Researcher: This site asks a binder to cover hydrophobic side chains and proline rings while also satisfying the charged groups scattered among them. It belongs to a YhcH/YjgK/YiaL family protein from Aeromonas sp. RU39B, and the binder is a nanobody, numbered sequentially along its chain.

The target sequence is: MVIGYLDDIESSLLPTRLQALLADDFFSHQHLLSLADGKYEVHQDQVFVLISSPSTKAGDECRSEFHEHYIDIQILLSGEEMIGCGPLVATEHGVTPTHPDLFFTDEPALTQHLSLRAGMFASFYPRELHRPLCQVNAPMPIKKAVVKIHRQWLAAADHQL

The starting nanobody is: QVQLQESGGGLVQPGGSLRLSCAASGRISSTDDMSWFRQAPGKEREFVATAMWSGSHTFYADSVQGRFTVSRDNAKNTVYLQMNSLKPEDTAVYYCAIVVLYNSDILKEYWGQGTQVTVSS

Predicted starting complex, target first:
Amino acid sequence: MVIGYLDDIESSLLPTRLQALLADDFFSHQHLLSLADGKYEVHQDQVFVLISSPSTKAGDECRSEFHEHYIDIQILLSGEEMIGCGPLVATEHGVTPTHPDLFFTDEPALTQHLSLRAGMFASFYPRELHRPLCQVNAPMPIKKAVVKIHRQWLAAADHQL
Amino acid sequence: QVQLQESGGGLVQPGGSLRLSCAASGRISSTDDMSWFRQAPGKEREFVATAMWSGSHTFYADSVQGRFTVSRDNAKNTVYLQMNSLKPEDTAVYYCAIVVLYNSDILKEYWGQGTQVTVSS
């Protein structure tokens, strides 16, 4: 898990390839905020972005999730969001996914949280537990981008990128 | 706006194979994943497999990993499910779907009518 500011990617501890990805003008805070909700392809299905405008809700109404193949970079564009976190990984194998690369589990229980403000991001690697969409003080509308990066795209031993 | 039509279901003995097909027509986005779900009698619908839109990545439920193979032909807007080493517990109605989630909320969903797969001696 890495937290940082979209306007200061170079100060983040993200891997160099992810810093280079997010440095593109497409990922500017202003540009992402201007996008309509939807799915945006960056490198075909290896790297793509989900733009959404959900509302936050009480933490006990939010679900803990993980992925096995994609890295999440969750970017808050407007509003306030709390994300339940570890550092905890899913220890149970054979959890049935409800949708492609989406797994829900209540174990282990998340006891930490990140309080995000507009322009902040948090990364979650495969099997890293996170509980997004939690309210900070009260339910509110937010806008967020979730950058999905396939682990093989990041782990490609091609240092030329 | 999108129509999904499954075919290839039937009766097969344990250890046998079947190949399902699903043709999509109408307004299909170039970034739509094509998925297979199944529903056994008295059970909730469960995820089986997905082929992502470029064909580079596939996902499987643990119960079918290594036995089922999903593939797609984008020129035909068709997804396939090759089912090998079939077991009685694979007996279900199989559904083709396009389902798009944002932060666990369903943004888009289209479902086929389903095709019956029965695995019995």

Modeller: Every structure and outcome here is computed, with no experiment behind it. Each variant is compared with the baseline, the best design up to that point, and all swaps are in the binder.

Researcher: Is binding to the target worse or better with T50L?

Modeller: Neither; predicted binding is about unchanged, so T50 stays. Threonine and leucine both rest against target P100 from this CDR2 position. The larger side chain finds no new partner, and some other contacts disappear, including binder H57's hydrogen bond to target H150.

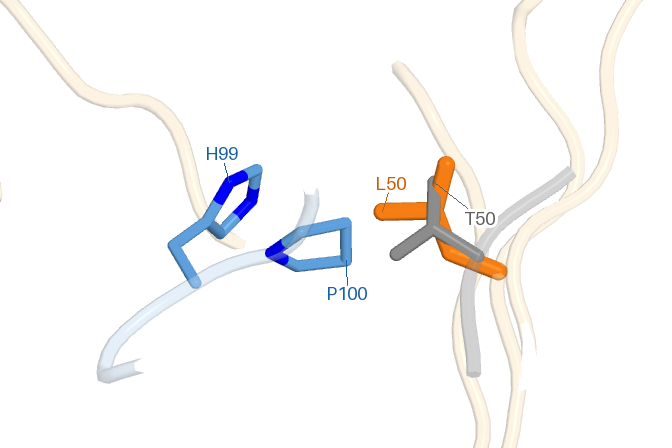
T50L is shown near target H99 and P100, with the old side chain gray, the new one orange and target residues blue. Each close-up shows one of several predicted models, with close polar atoms joined by dashes; the text counts only contacts that most of the models share.

Researcher: Does the D33E/M52W/W53M variant enhance binding?

Modeller: No, it sharply reduces predicted binding, and no reliable pose emerges. In the baseline, binder D33 forms a salt bridge with target K39, M52 lies against target D45, F48 and Y70, and W53 covers a neighbouring patch while hydrogen bonding to target E41. Moving the bulky indole may spoil that fit, but no swap can be blamed individually.

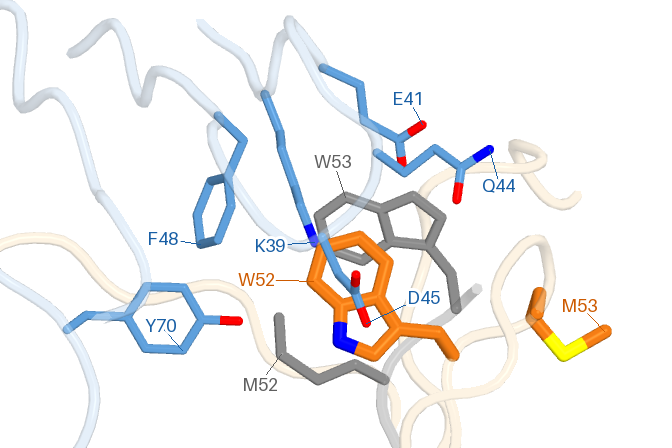
M52W and W53M are shown with target K39, E41, Q44, D45, F48 and Y70.

Researcher: My colleague thinks L107F binds more poorly than the baseline. Is that true?

Modeller: No, it is predicted to bind more strongly, and it becomes the baseline. Neither side chain at this CDR3 position touches the target consistently, and binder D33 loses its salt bridge, so the contacts leave the gain unexplained.

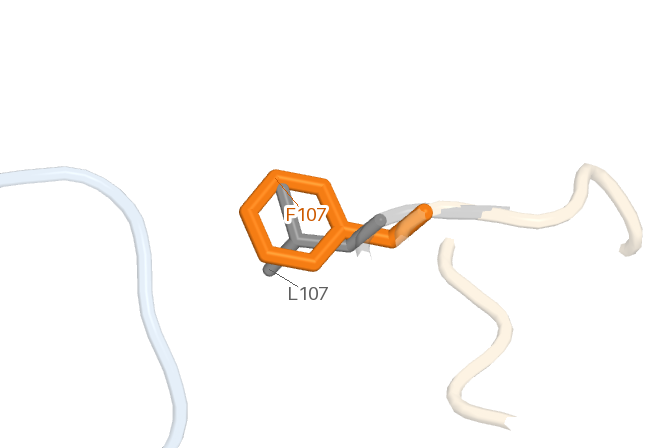
L107F is shown with no target residue near enough to draw.

Researcher: Is binding worse or better with S29E/H57I/S104A?

Modeller: Better, by prediction, and all three swaps carry forward. Binder I57 still lies against target D45, Q46 and H150, without histidine's hydrogen bond. Binder A104 gives up a hydrogen bond to target E65 and packing against target L102 and F104, and just grazes L133. Position 29 has no lasting contact either way, while binder F59 gains target D101. Both hydrogen bonds thus seem dispensable, though which swap helps is unresolved.

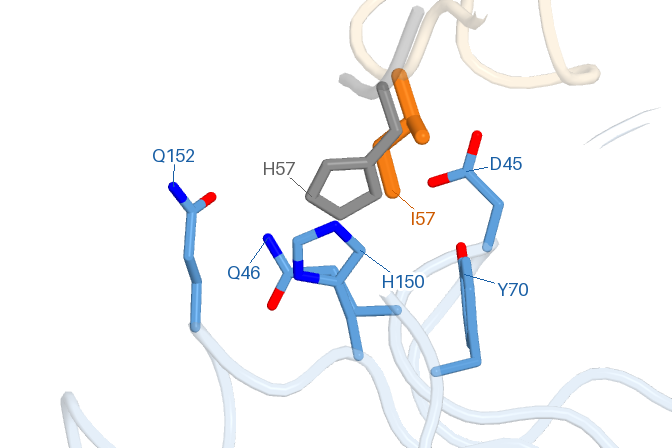
H57I is shown with target D45, Q46, Y70, H150 and Q152.

Researcher: Does K108A enhance binding?

Modeller: No, modelled binding is essentially unaltered, and the baseline stands. Neither lysine nor alanine holds a contact with the target here, so this CDR3 charge probably contributes little.

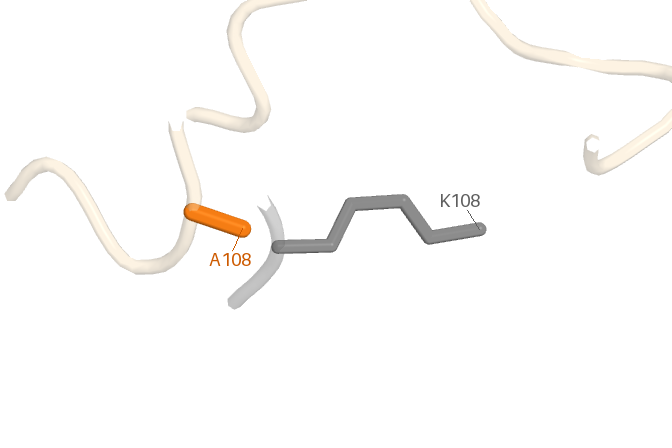
K108A is shown with no target residue within drawing range.

Researcher: A colleague expects M52Y/F59R/L101I to weaken binding. What is your opinion?

Modeller: The prediction agrees: binding is far weaker, with no dependable pose. The swaps replace binder M52 against target F48 and its neighbours, F59 against target H69, Y70, P100 and D101, and L101 against target H99. A rigid tyrosine or charged arginine may fit these surfaces badly, but their effects are not separated.

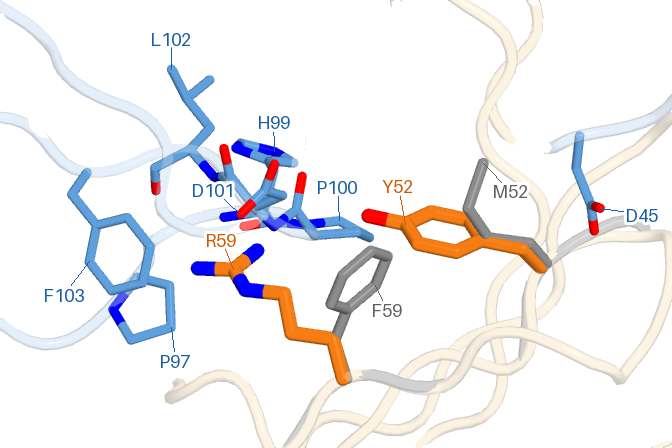
F59R and M52Y, laid onto the earlier design's pose, are shown with target residues including D45, P97, H99, P100 and D101.

Researcher: Is binding worse or better with I57Q/N103K/D105Y?

Modeller: Much worse in the prediction, despite added contacts. Binder Q57 hydrogen bonds to target H150 but loses Q46. Binder K103 makes salt bridges with target E65 and D72, where asparagine simply meets target L133, and position 105 has no steady partner before or after. Stripping water from the new polar groups may cost more than their pairing repays.

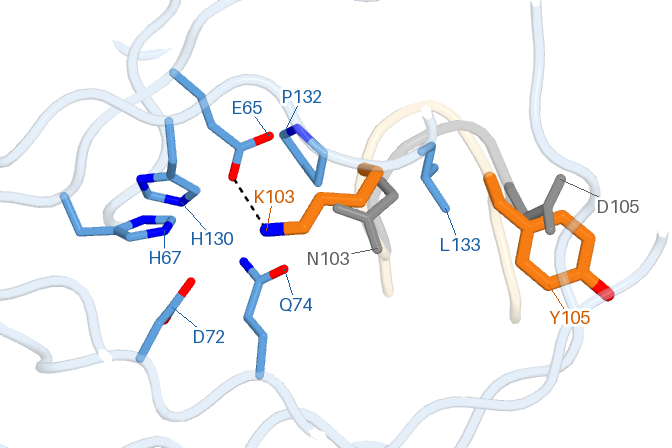
N103K and D105Y are shown with target residues including E65, D72, P132 and L133.

Researcher: Does L101H/N103S enhance binding?

Modeller: Yes, it enhances predicted binding, and both swaps join the baseline. Binder residue 101 moves from target H99 to target L102, while S103 trades packing on target L133 for light contact with target S52, P54, L133 and K144. Binder V99, V100 and A104 gain packing against target P100, K39 and L133, respectively. Together, the swaps may let CDR3 settle more closely.

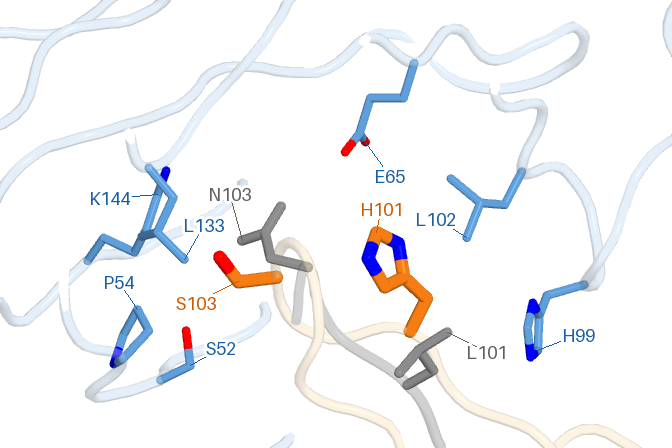
N103S and L101H are shown with target S52, P54, E65, H99, L102, L133 and K144.

Researcher: Is F59G/F107T/E109V a poorer binder, as my colleague suspects?

Modeller: Yes, it is predicted to be far poorer, and its pose is uncertain. In the current baseline, binder F107 lies against target H99 and L102, and binder E109 hydrogen bonds to that same histidine. The variant replaces both and removes binder F59's ring from the patch around target Y70. The combined loss plausibly leaves too little support.

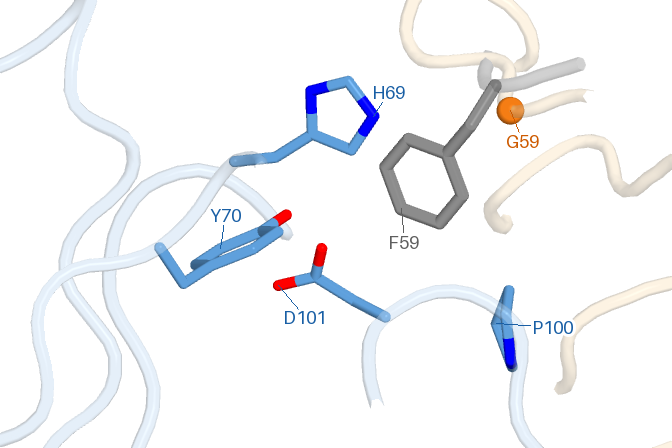
F59G is shown with target H69, Y70, P100 and D101.

Researcher: Is binding worse or better with Y102H?

Modeller: Neither; computed binding is comparable, so tyrosine stays. Binder Y102 covers target G38, L50 and S52, whereas histidine reaches target P132, L133, K144 and V146, hydrogen bonding to the lysine. Elsewhere, CDR3 gains some contacts and loses others, so the changes may cancel.

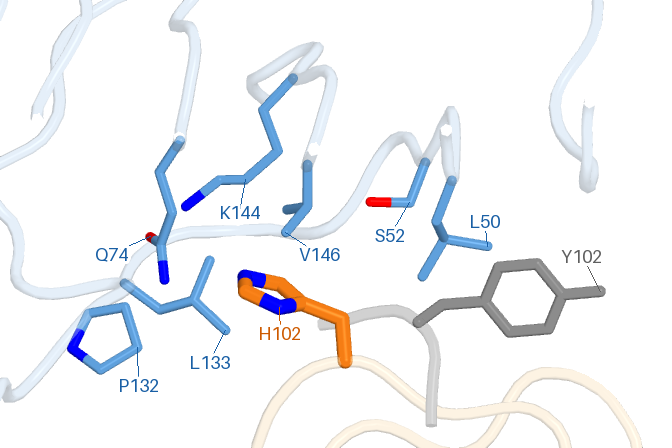
Y102H is shown with target L50, S52, Q74, P132, L133, K144 and V146.

Researcher: Does E109N strengthen binding?

Modeller: No, it reduces predicted binding. Glutamate hydrogen bonds to target H99, which the shorter, neutral asparagine hardly reaches. Binder D33's salt bridge, present again in this baseline, also goes, and binder D105 comes close to the like-charged target E65. Glutamate's reach may help position the whole loop.

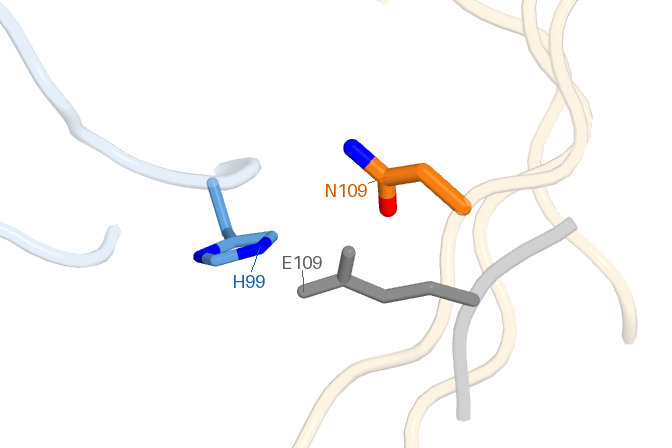
E109N is shown with target H99.

Researcher: My colleague expects weaker binding from G55L/I57M/S103G. Do you agree?

Modeller: Yes, predicted binding is much weaker. Binder L55 only brushes target D45, as glycine does, M57 loses target Q46, and G103 makes only glancing contacts. The pose shifts, costing binder S54 a hydrogen bond to target D45 and binder F59 its packing on target P100 and D101. Removing one glycine and adding another may reshape the loops.

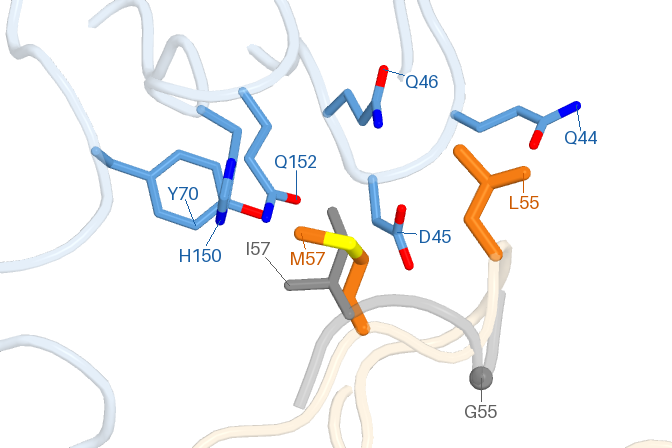
I57M and G55L are shown with target Q44, D45, Q46, Y70, H150 and Q152.

Researcher: Is binding worse or better with F59L?

Modeller: Neither; it is predicted to be about the same, and F59 is kept. Leucine retains target H69 and P100 but loses Y70 and D101. A smaller hydrophobic side chain apparently suffices, without an aromatic ring.

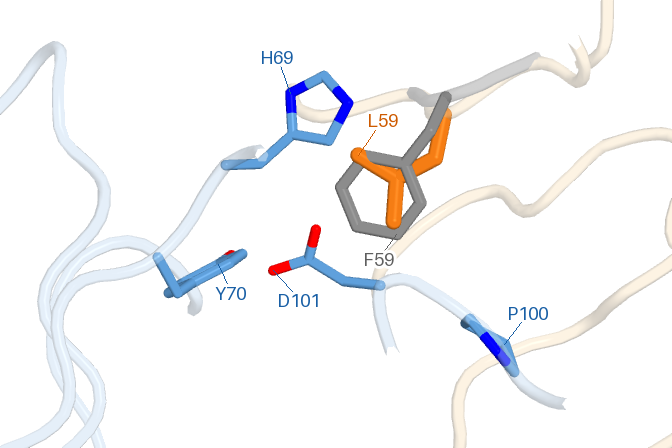
F59L is shown with target H69, Y70, P100 and D101.

Researcher: Does D33M enhance binding?

Modeller: No, it greatly reduces modelled binding. The CDR1 salt bridge to target K39 gives way to methionine packing on target P100. The pose shifts, and binder T31 loses its backbone hydrogen bond to that lysine, while binder M52 leaves target F48. Aspartate may help keep CDR1 and CDR2 aligned on the site.

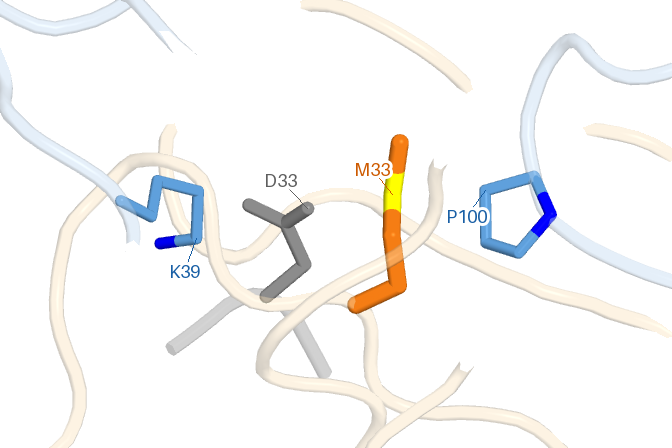
D33M is shown with target K39 and P100.

Researcher: Does D33I/S35L bind more poorly than the baseline, as my colleague thinks?

Modeller: Yes, it is predicted to bind more weakly. Binder I33 meets target P100 instead of pairing with target K39, and L35 rests on target P97, whereas serine skims target P100. The nanobody adopts a different pose. These hydrophobic contacts seem not to make up for the charge pair, though either swap could contribute.

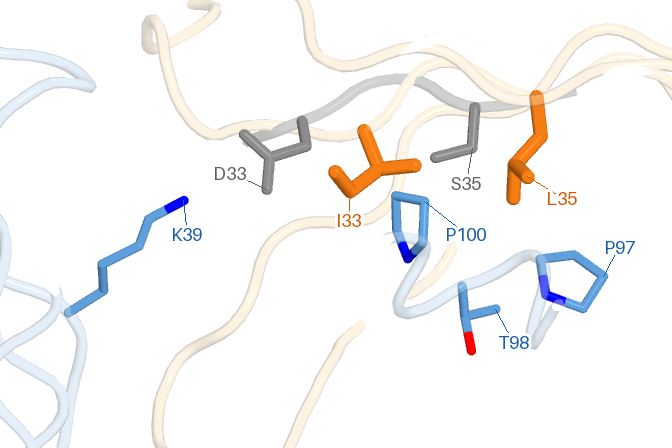
D33I and S35L are shown with target K39, P97, T98 and P100.

Researcher: Is binding worse or better with S35R/T50V/A104T?

Modeller: Far worse, by prediction, with no trustworthy pose. In the baseline, binder S35 and T50 sit by target P100, and A104 meets target L133. Arginine might crowd the proline-rich loop, or threonine might be too large for alanine's place, but the cause remains open.

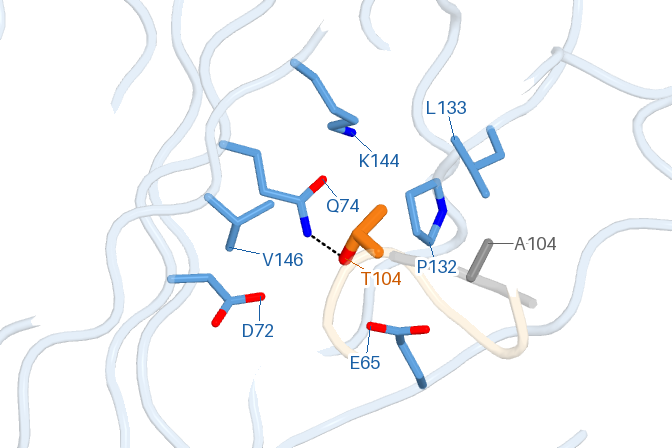
A104T is shown with target E65, D72, Q74, P132, L133, K144 and V146.

Researcher: Which design comes out best overall?

Modeller: The one carrying S29E/H57I/L101H/N103S/S104A/L107F. It is predicted to bind far better than the starting nanobody, and its interface is modelled with confidence.

Its sequence is: QVQLQESGGGLVQPGGSLRLSCAASGRIESTDDMSWFRQAPGKEREFVATAMWSGSITFYADSVQGRFTVSRDNAKNTVYLQMNSLKPEDTAVYYCAIVVHYSADIFKEYWGQGTQVTVSS

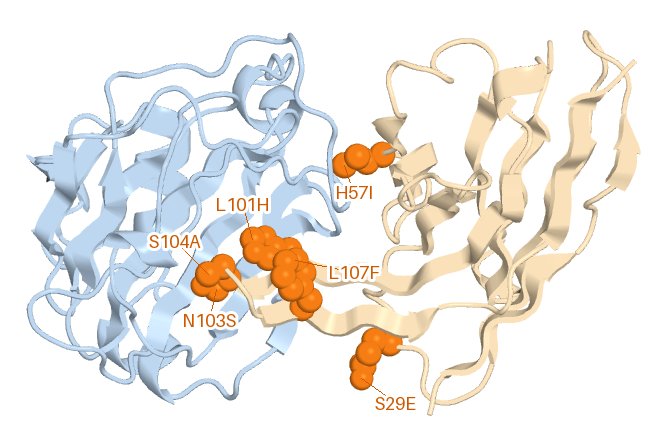
The final complex is shown with the target pale blue, the binder pale orange and side chains that differ from the start as orange spheres.

Researcher: What does this target want from a binder?

Modeller: The predictions favor aspartate at binder position 33, facing target K39, and glutamate at 109, reaching target H99. They also favor keeping binder M52 and W53 over target F48, with S54 hydrogen bonding to target D45, although none of these three is tested alone.

Around them, the favored side chains are largely hydrophobic: isoleucine at binder 57 against target H150, phenylalanine or leucine at 59 against target H69 and P100, and phenylalanine at 107 by target H99 and L102. Binder H101 and the small S103 and A104 suit CDR3, though their support, like that for I57, comes from combined swaps. Binder positions 50, 102 and 108 tolerate leucine, histidine and alanine, respectively.

The predictions argue against a hydrophobic residue at binder 33, asparagine at 109, and combinations that rearrange the bulk of CDR2 or remove several packing side chains at once. They favor preserving the overall fit over simply adding salt bridges and hydrogen bonds.